Scientist: The target is Fe-S-cluster-containing hydrogenase component 2, from Eubacteriales.

Target sequence: MALKFISDKCIGCKLCHLACSGAHEDVFNPGLARLSVESYYQDKNLQIDGNVCTLCGECVDVCPTSAIELKEGRLHYSLEDCINCGVCVSACPEEVILQKDEGVGICDLCEGSPWCVKSCPHGALVYEEVK

Starting minibinder: GPHISKIQLENLREMVLAFRYIEKPSPAHLEPFKILFRKKGFSDNSINIVFKIMRRLASFMREDESAEALEKAINNLSEKDRKLLERFTEKMIQ

A model of the two together, with the target as the first chain:
Amino acid sequence: MALKFISDKCIGCKLCHLACSGAHEDVFNPGLARLSVESYYQDKNLQIDGNVCTLCGECVDVCPTSAIELKEGRLHYSLEDCINCGVCVSACPEEVILQKDEGVGICDLCEGSPWCVKSCPHGALVYEEVK
Amino acid sequence: GPHISKIQLENLREMVLAFRYIEKPSPAHLEPFKILFRKKGFSDNSINIVFKIMRRLASFMREDESAEALEKAINNLSEKDRKLLERFTEKMIQ
Repeated sequence: MALKFISDKCIGCKLCHLACSGAHEDVFNPGLARLSVESYYQDKNLQIDGNVCTLCGECVDVCPTSAIELKEGRLHYSLEDCINCGVCVSACPEEVILQKDEGVGICDLCEGSPWCVKSCPHGALVYEEVK
Repeated sequence: GPHISKIQLENLREMVLAFRYIEKPSPAHLEPFKILFRKKGFSDNSINIVFKIMRRLASFMREDESAEALEKAINNLSEKDRKLLERFTEKMIQ
């Protein structure tokens, strides 16, 4: 099971950012999301770029203390084991790992029940089996 | 003193604008947000009023999406609605 972003269904509202921030940080701040939806106009056409965790495992591979693990189809993060090196932030190909004052913000699929998918009224974010 | 900081005002602006893009919010798509409201001690009635306030603010900002326009729109709310929005912002908006 993984997240998939369907850009042509997205209108750029950022409800997913608010839901992700709420789920992980208990506040509404779009900058604290573990996904990225950006919209801009190019030649009067709305362009929308979206990035989500693809479960590629690069962050797991580079973590020097194994603070990030891939288990049961999702990432698990231990703040206690994290040394704040930031290597995972730089290594993420989707650039969706958040550097925090202490540790990192990383997508864990909301333990199998993604709030970003639930909050999207347009079907631009889906949670499905992908190969 | 100020009840809403500049950082909170900007993040509130983002939330107000996010709700503007919904053609018709349904209870299912709002449920993740309601869960967090309840965790912070808001009643369902207060939650519904906050959503109505945000839609009203978005309507006022139709021609001007700036933080200044949001601040002006907040000043046009009734005292009761403004106090509820300030309480929401303090608890929910960084």

All structures and changes in binding here are predicted, not measured.

The first candidate is H29Y+P32W. Binder His29 hydrogen-bonds to the target's Lys118 backbone and touches Pro121, while binder Pro32 rests on target Trp115 and Lys118. What happens?

Colleague: It ranks lower. Tyr29 keeps target Pro121 without the hydrogen bond. Trp32 reaches target Ala19 and Ser119, which binder Phe33 loses, so the bulky ring may crowd its neighbor.

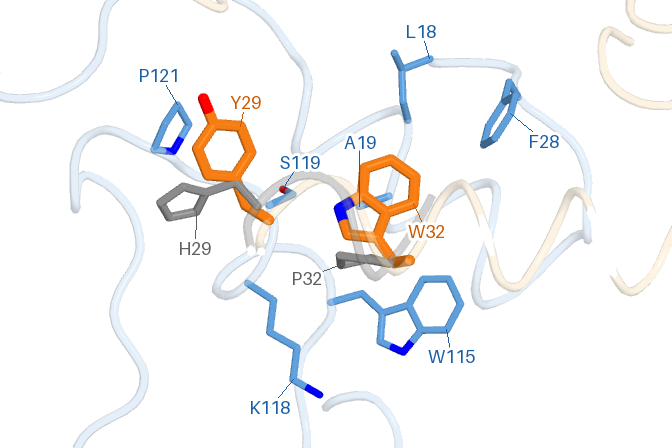
H29Y+P32W near target Phe28, Trp115 and Pro121, with old side chains gray, new ones orange and target residues blue. Throughout, dashed lines are the polar contacts of just the one model drawn; the text follows the consensus of the predictions, so the two can differ.

Scientist: What about I22V+F88V? Binder Ile22, in a loop, touches target Leu15, and Phe88, in helix 5, meets target Phe28.

Colleague: The pair is computed to be favorable and becomes the reference. Val22 only grazes target Leu15, and Val88 has no lasting contact. The contacts don't explain the gain.

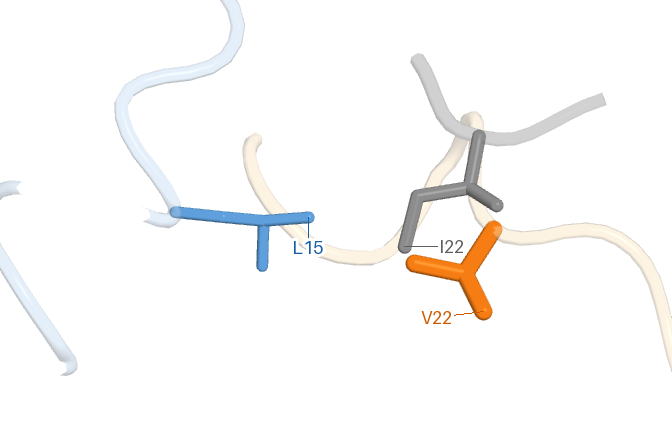
I22V beside target Leu15.

Scientist: And K24P+H29P+K40R? Binder Lys24 has no steady contact, His29 touches target Ser119 and Pro121, and Lys40 lies against target Asp26, hydrogen-bonding to its backbone.

Colleague: This is a poorer predicted binder. Pro24 stays free, Pro29 keeps only target Pro121, and Arg40 retains the bond but not the packing. Either loss might matter.

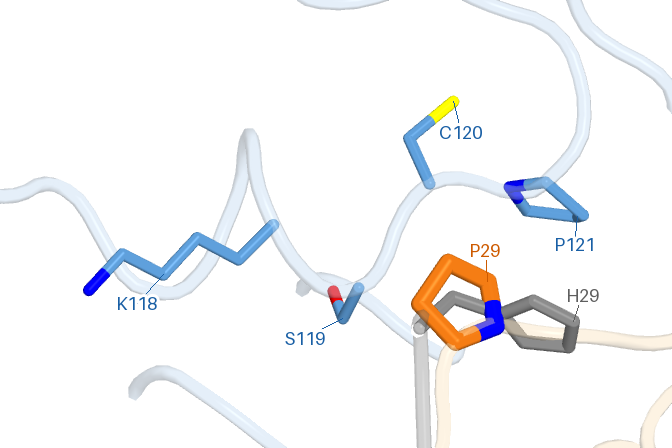
H29P beside target Ser119 and Pro121.

Scientist: How does A18D+I35V+Q94T fare? Binder Ala18, Ile35 and Gln94 contact target Leu15, Trp115 and Val27, respectively.

Colleague: It is predicted to be severely damaging. Val35 keeps target Trp115, Thr94 only brushes the target, and Asp18 meets target Lys14 instead of Leu15. A charge beside that hydrophobic patch is plausibly costly, though it isn't tested alone.

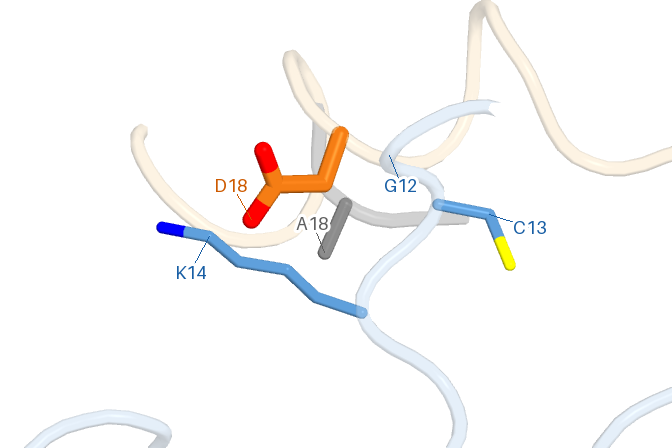
A18D near target Cys13 and Lys14, with the old binder overlaid on the new pose.

Scientist: Next is E23P+M92N+I93F. Binder Glu23 has no steady contact. Met92 and Ile93 lean on target Phe28, with Met92 also bonding to it backbone to backbone.

Colleague: This is a better predicted binder and the new reference. Asn92 preserves both interactions, Phe93 meets target Phe28, and binder Val22 gains target Pro121. Aromatic packing may help, as may Pro23 stiffening its loop without touching the target.

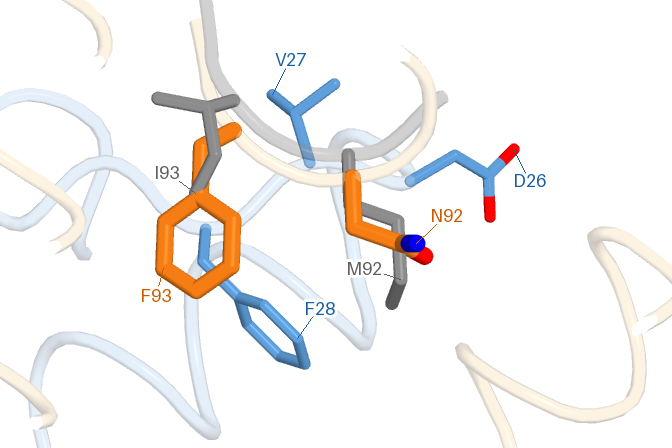
M92N+I93F beside target Val27 and Phe28.

Scientist: What of H29P+S46E? Binder His29 now hydrogen-bonds to the target's Cys120 backbone and touches Pro121. Ser46, in helix 3, makes no lasting contact.

Colleague: It ranks far lower. Pro29 touches target Ser119 and Pro121 without the bond, Glu46 stays free, and binder Asn11 loses its packing on target Asn29 and Pro30. The contacts don't settle which mutation is responsible.

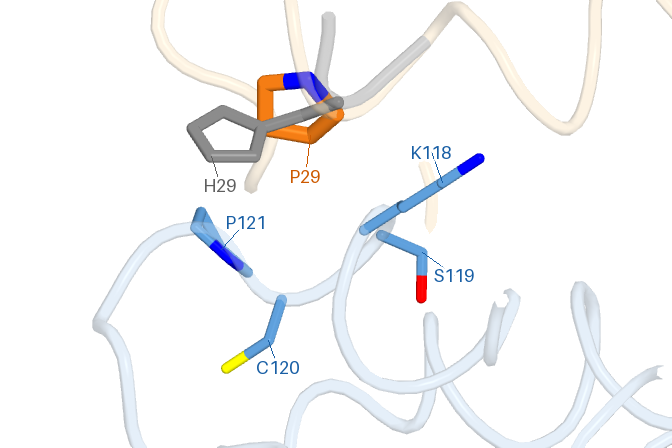
H29P beside target Cys120 and Pro121.

Scientist: And F33M+L36K, both in helix 2? Binder Phe33 nestles among target Leu15, Leu18, Ala19, Phe28 and Ser119. Leu36 covers target Asp26, Val27 and Phe28.

Colleague: That is computed to be unfavorable. Met33 loses target Ala19 and Ser119, perhaps filling the hollow less well than a ring. Lys36 forms a salt bridge with target Asp26, but binder Lys39 loses its own, so the lysines may simply compete.

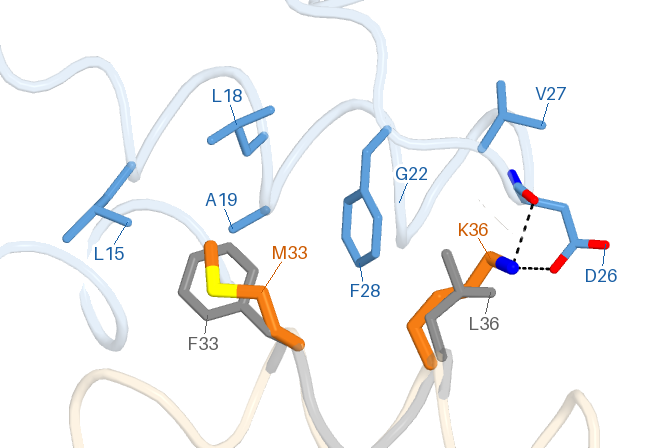
F33M+L36K near target Leu15, Leu18, Asp26 and Phe28.

Scientist: How about V22W+F33L? Binder Val22 touches target Pro121, and Phe33 occupies that same hollow.

Colleague: It is a much poorer predicted binder, and the pose shifts. Trp22 spreads across target Ile11, Cys13, Leu15 and Pro121, while Leu33 keeps only target Leu18 and Ala19. Extra contact at the edge apparently can't replace a filled center.

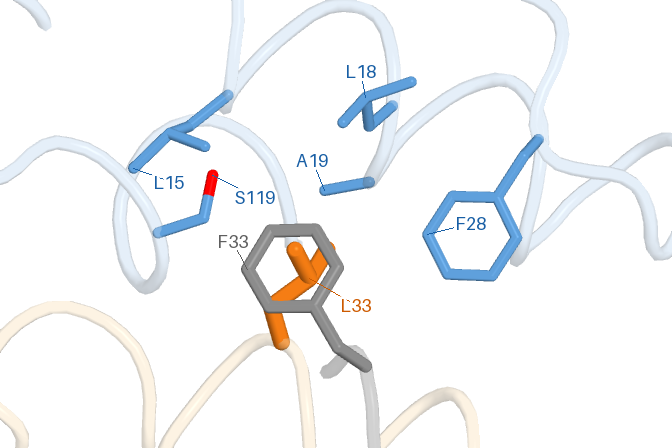
F33L near target Leu18, Ala19 and Phe28.

Scientist: What does N11A+K39S do? Binder Asn11, in helix 1, rests on target Asn29 and Pro30, and Lys39 forms the salt bridge with target Asp26.

Colleague: The prediction is strongly unfavorable. Ala11 hardly reaches its partners and Ser39 loses contact. Binder Lys40 takes over the bridge, seemingly without making up for the two shortened side chains.

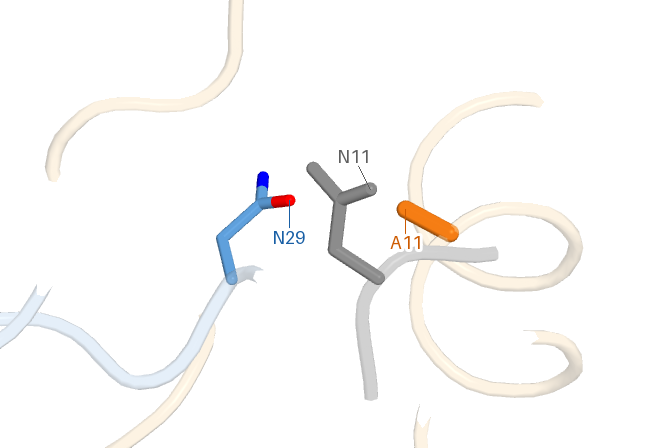
N11A beside target Asn29, with the old binder overlaid on the new pose.

Scientist: And I35T+K40N+F93L? Binder Ile35 touches target Trp115, Lys40 bonds to the target's Asp26 backbone, and Phe93 meets target Phe28.

Colleague: This ranks much lower. Thr35 and Leu93 keep their partners but offer less nonpolar surface, and Asn40 scarcely reaches target Asp26. All three could contribute.

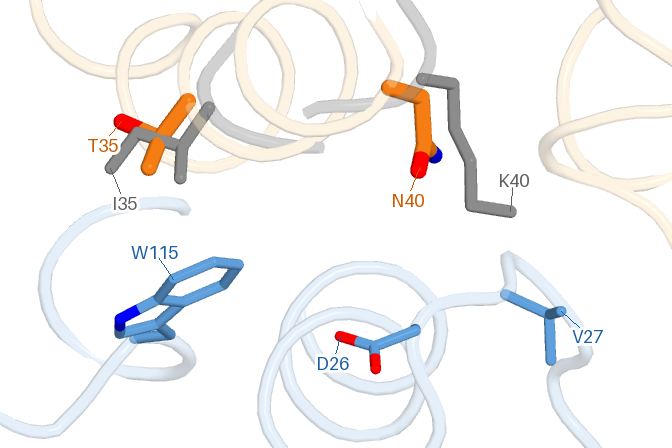
I35T+K40N near target Trp115 and Asp26.

Scientist: What about V22I+H29F? Binder Val22 and His29 both touch target Pro121, and His29 bonds to the target's Cys120 backbone.

Colleague: They are predicted to be tolerated, ranking about level, so the reference stays. Ile22 meets target Leu15, and Phe29 lies against target Cys120 and Pro121. Packing may stand in for the hydrogen bond.

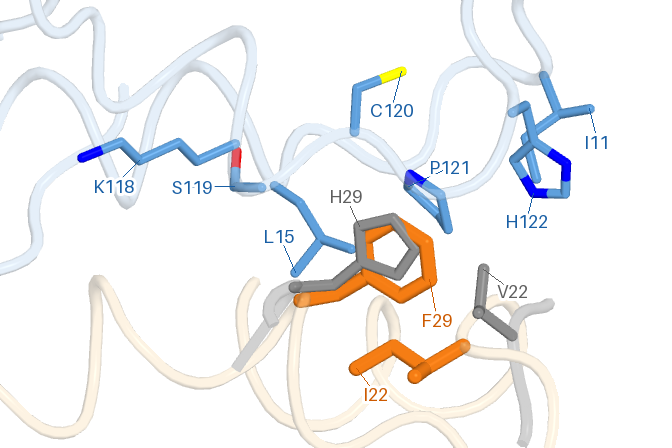
V22I+H29F near target Leu15, Cys120 and Pro121.

Scientist: And L12M+P25G+H29P? Binder Leu12 and Pro25 have no steady contacts, and His29 sits at target Cys120 and Pro121.

Colleague: Predicted binding is essentially unchanged. Met12 and Gly25 stay off the target, and Pro29 touches target Ser119 and Pro121. Since proline fits here, suspicion for the large drop with H29P+S46E moves toward binder Glu46.

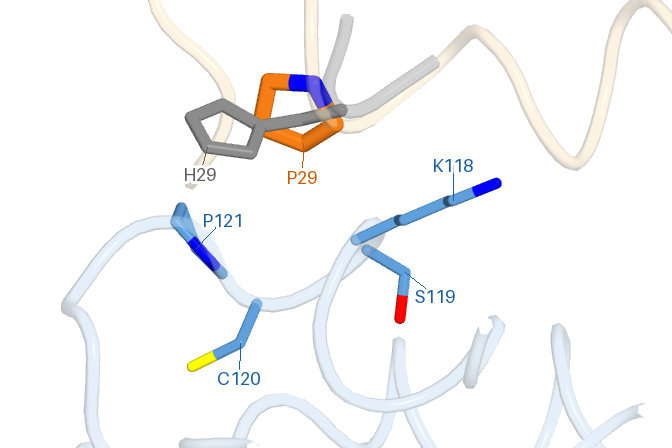
H29P near target Lys118, Ser119 and Pro121.

Scientist: How does V22I+H29P compare, again replacing the two binder residues on target Pro121?

Colleague: It is computed to be neutral and isn't kept. Ile22 meets target Leu15, and Pro29 touches target Ser119 and Pro121. The histidine's bond again looks dispensable.

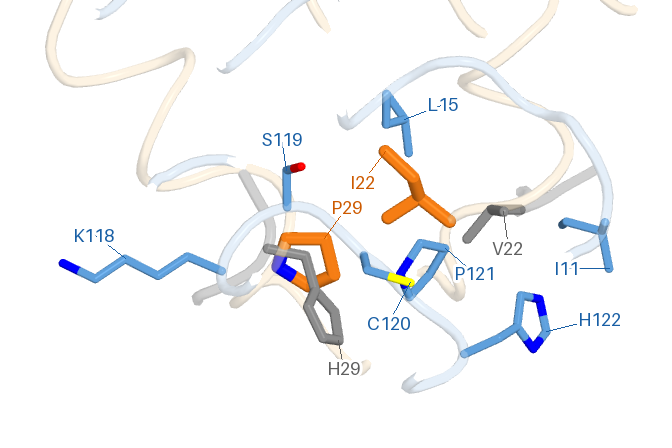
V22I+H29P near target Leu15, Ser119 and Pro121.

Scientist: And H29P+K40R? Binder His29 and Lys40 bond to the backbone of target Cys120 and Asp26, respectively.

Colleague: This ranks lower. Pro29 again touches target Ser119 and Pro121, and Arg40 keeps its bond. Because proline can be tolerated, arginine is the likelier cause, though its contacts don't show why.

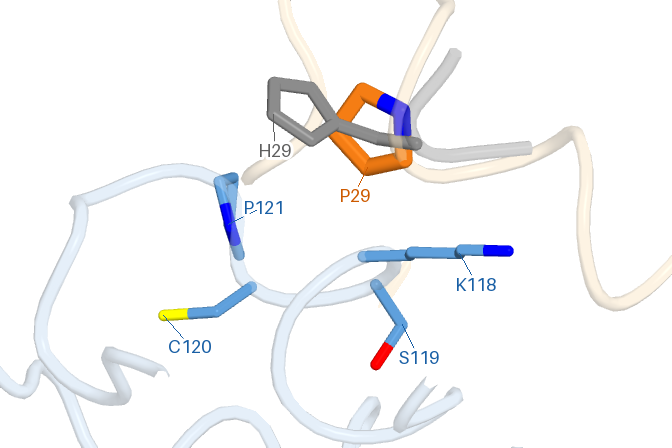
H29P alongside target Ser119, Cys120 and Pro121.

Scientist: What about H29P+K40R+F93I, which also replaces binder Phe93 on target Phe28?

Colleague: It is predicted to be very damaging, more so than H29P+K40R. Ile93 loses steady contact, and binder Asn92 loses its backbone bond to target Phe28. Only F93I separates these candidates, suggesting that the ring holds the binder's tail in place.

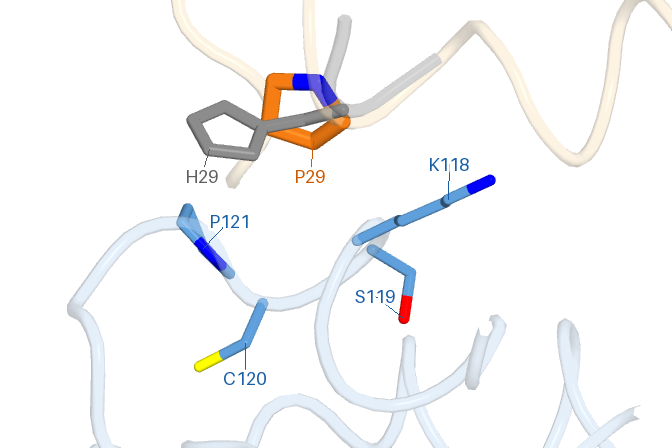
H29P facing target residues Lys118 to Pro121.

Scientist: And A28M+F33M+K39E? Binder Ala28 grazes target Lys118, Phe33 fills the hollow by target Leu15 and Leu18, and Lys39 pairs with target Asp26.

Colleague: It ranks far lower, with a shifted pose. Met28 and Glu39 make no lasting contact, and Met33 loses target Ser119. Repulsion between binder Glu39 and target Asp26 is plausible, alongside loss of the ring.

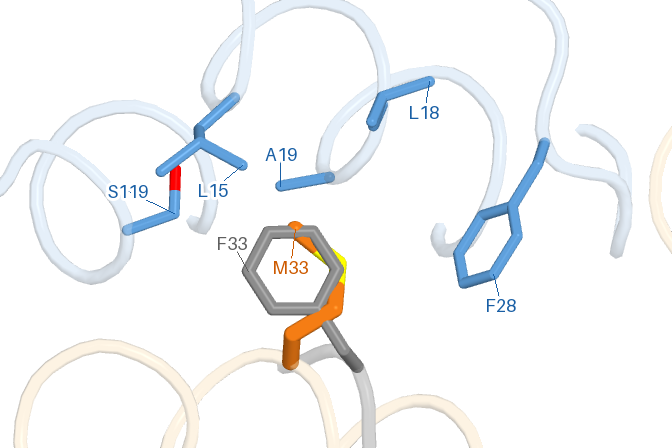
F33M near target Leu15, Leu18, Ala19 and Phe28.

Scientist: Which design comes out best?

Colleague: The one carrying I22V+F88V and E23P+M92N+I93F. It is a better predicted binder than the start, with a confidently modelled interface.

Final sequence: GPHISKIQLENLREMVLAFRYVPKPSPAHLEPFKILFRKKGFSDNSINIVFKIMRRLASFMREDESAEALEKAINNLSEKDRKLLERVTEKNFQ

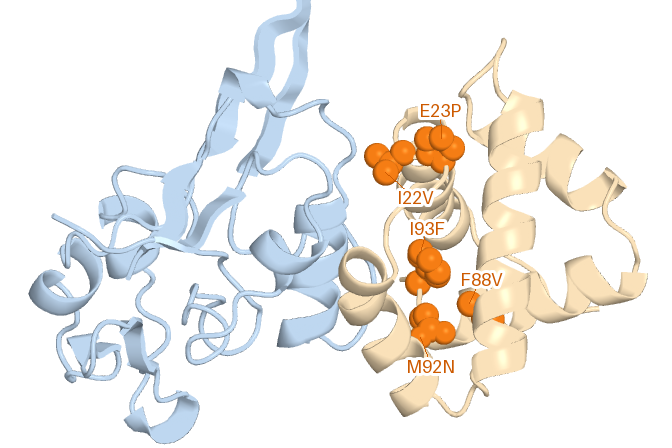
The final complex, with the target pale blue, the binder pale orange and mutated side chains as orange spheres.

Scientist: What does this target want from a binder?

Colleague: The predictions favor hydrophobic cover for target Leu15, Leu18 and Phe28: phenylalanine at binder positions 33 and 93, supported by Met15, Leu36, Phe37 and a small Ala18. Binder Pro32 and Ile35 suit target Trp115. At the rim, they favor binder Lys39 and Lys40 beside target Asp26, Asn11 against target Asn29 and Pro30, and the backbone bond from binder position 92 to target Phe28.

Binder position 29 can accept histidine, phenylalanine or proline, and position 22 valine or isoleucine. The predictions discourage tryptophan at binder positions 22 and 32, acids at 18, 39 and 46, lysine at 36, and replacing either interface lysine or the rings at 33 and 93. These mutations come in combinations, so most individual preferences remain inferences.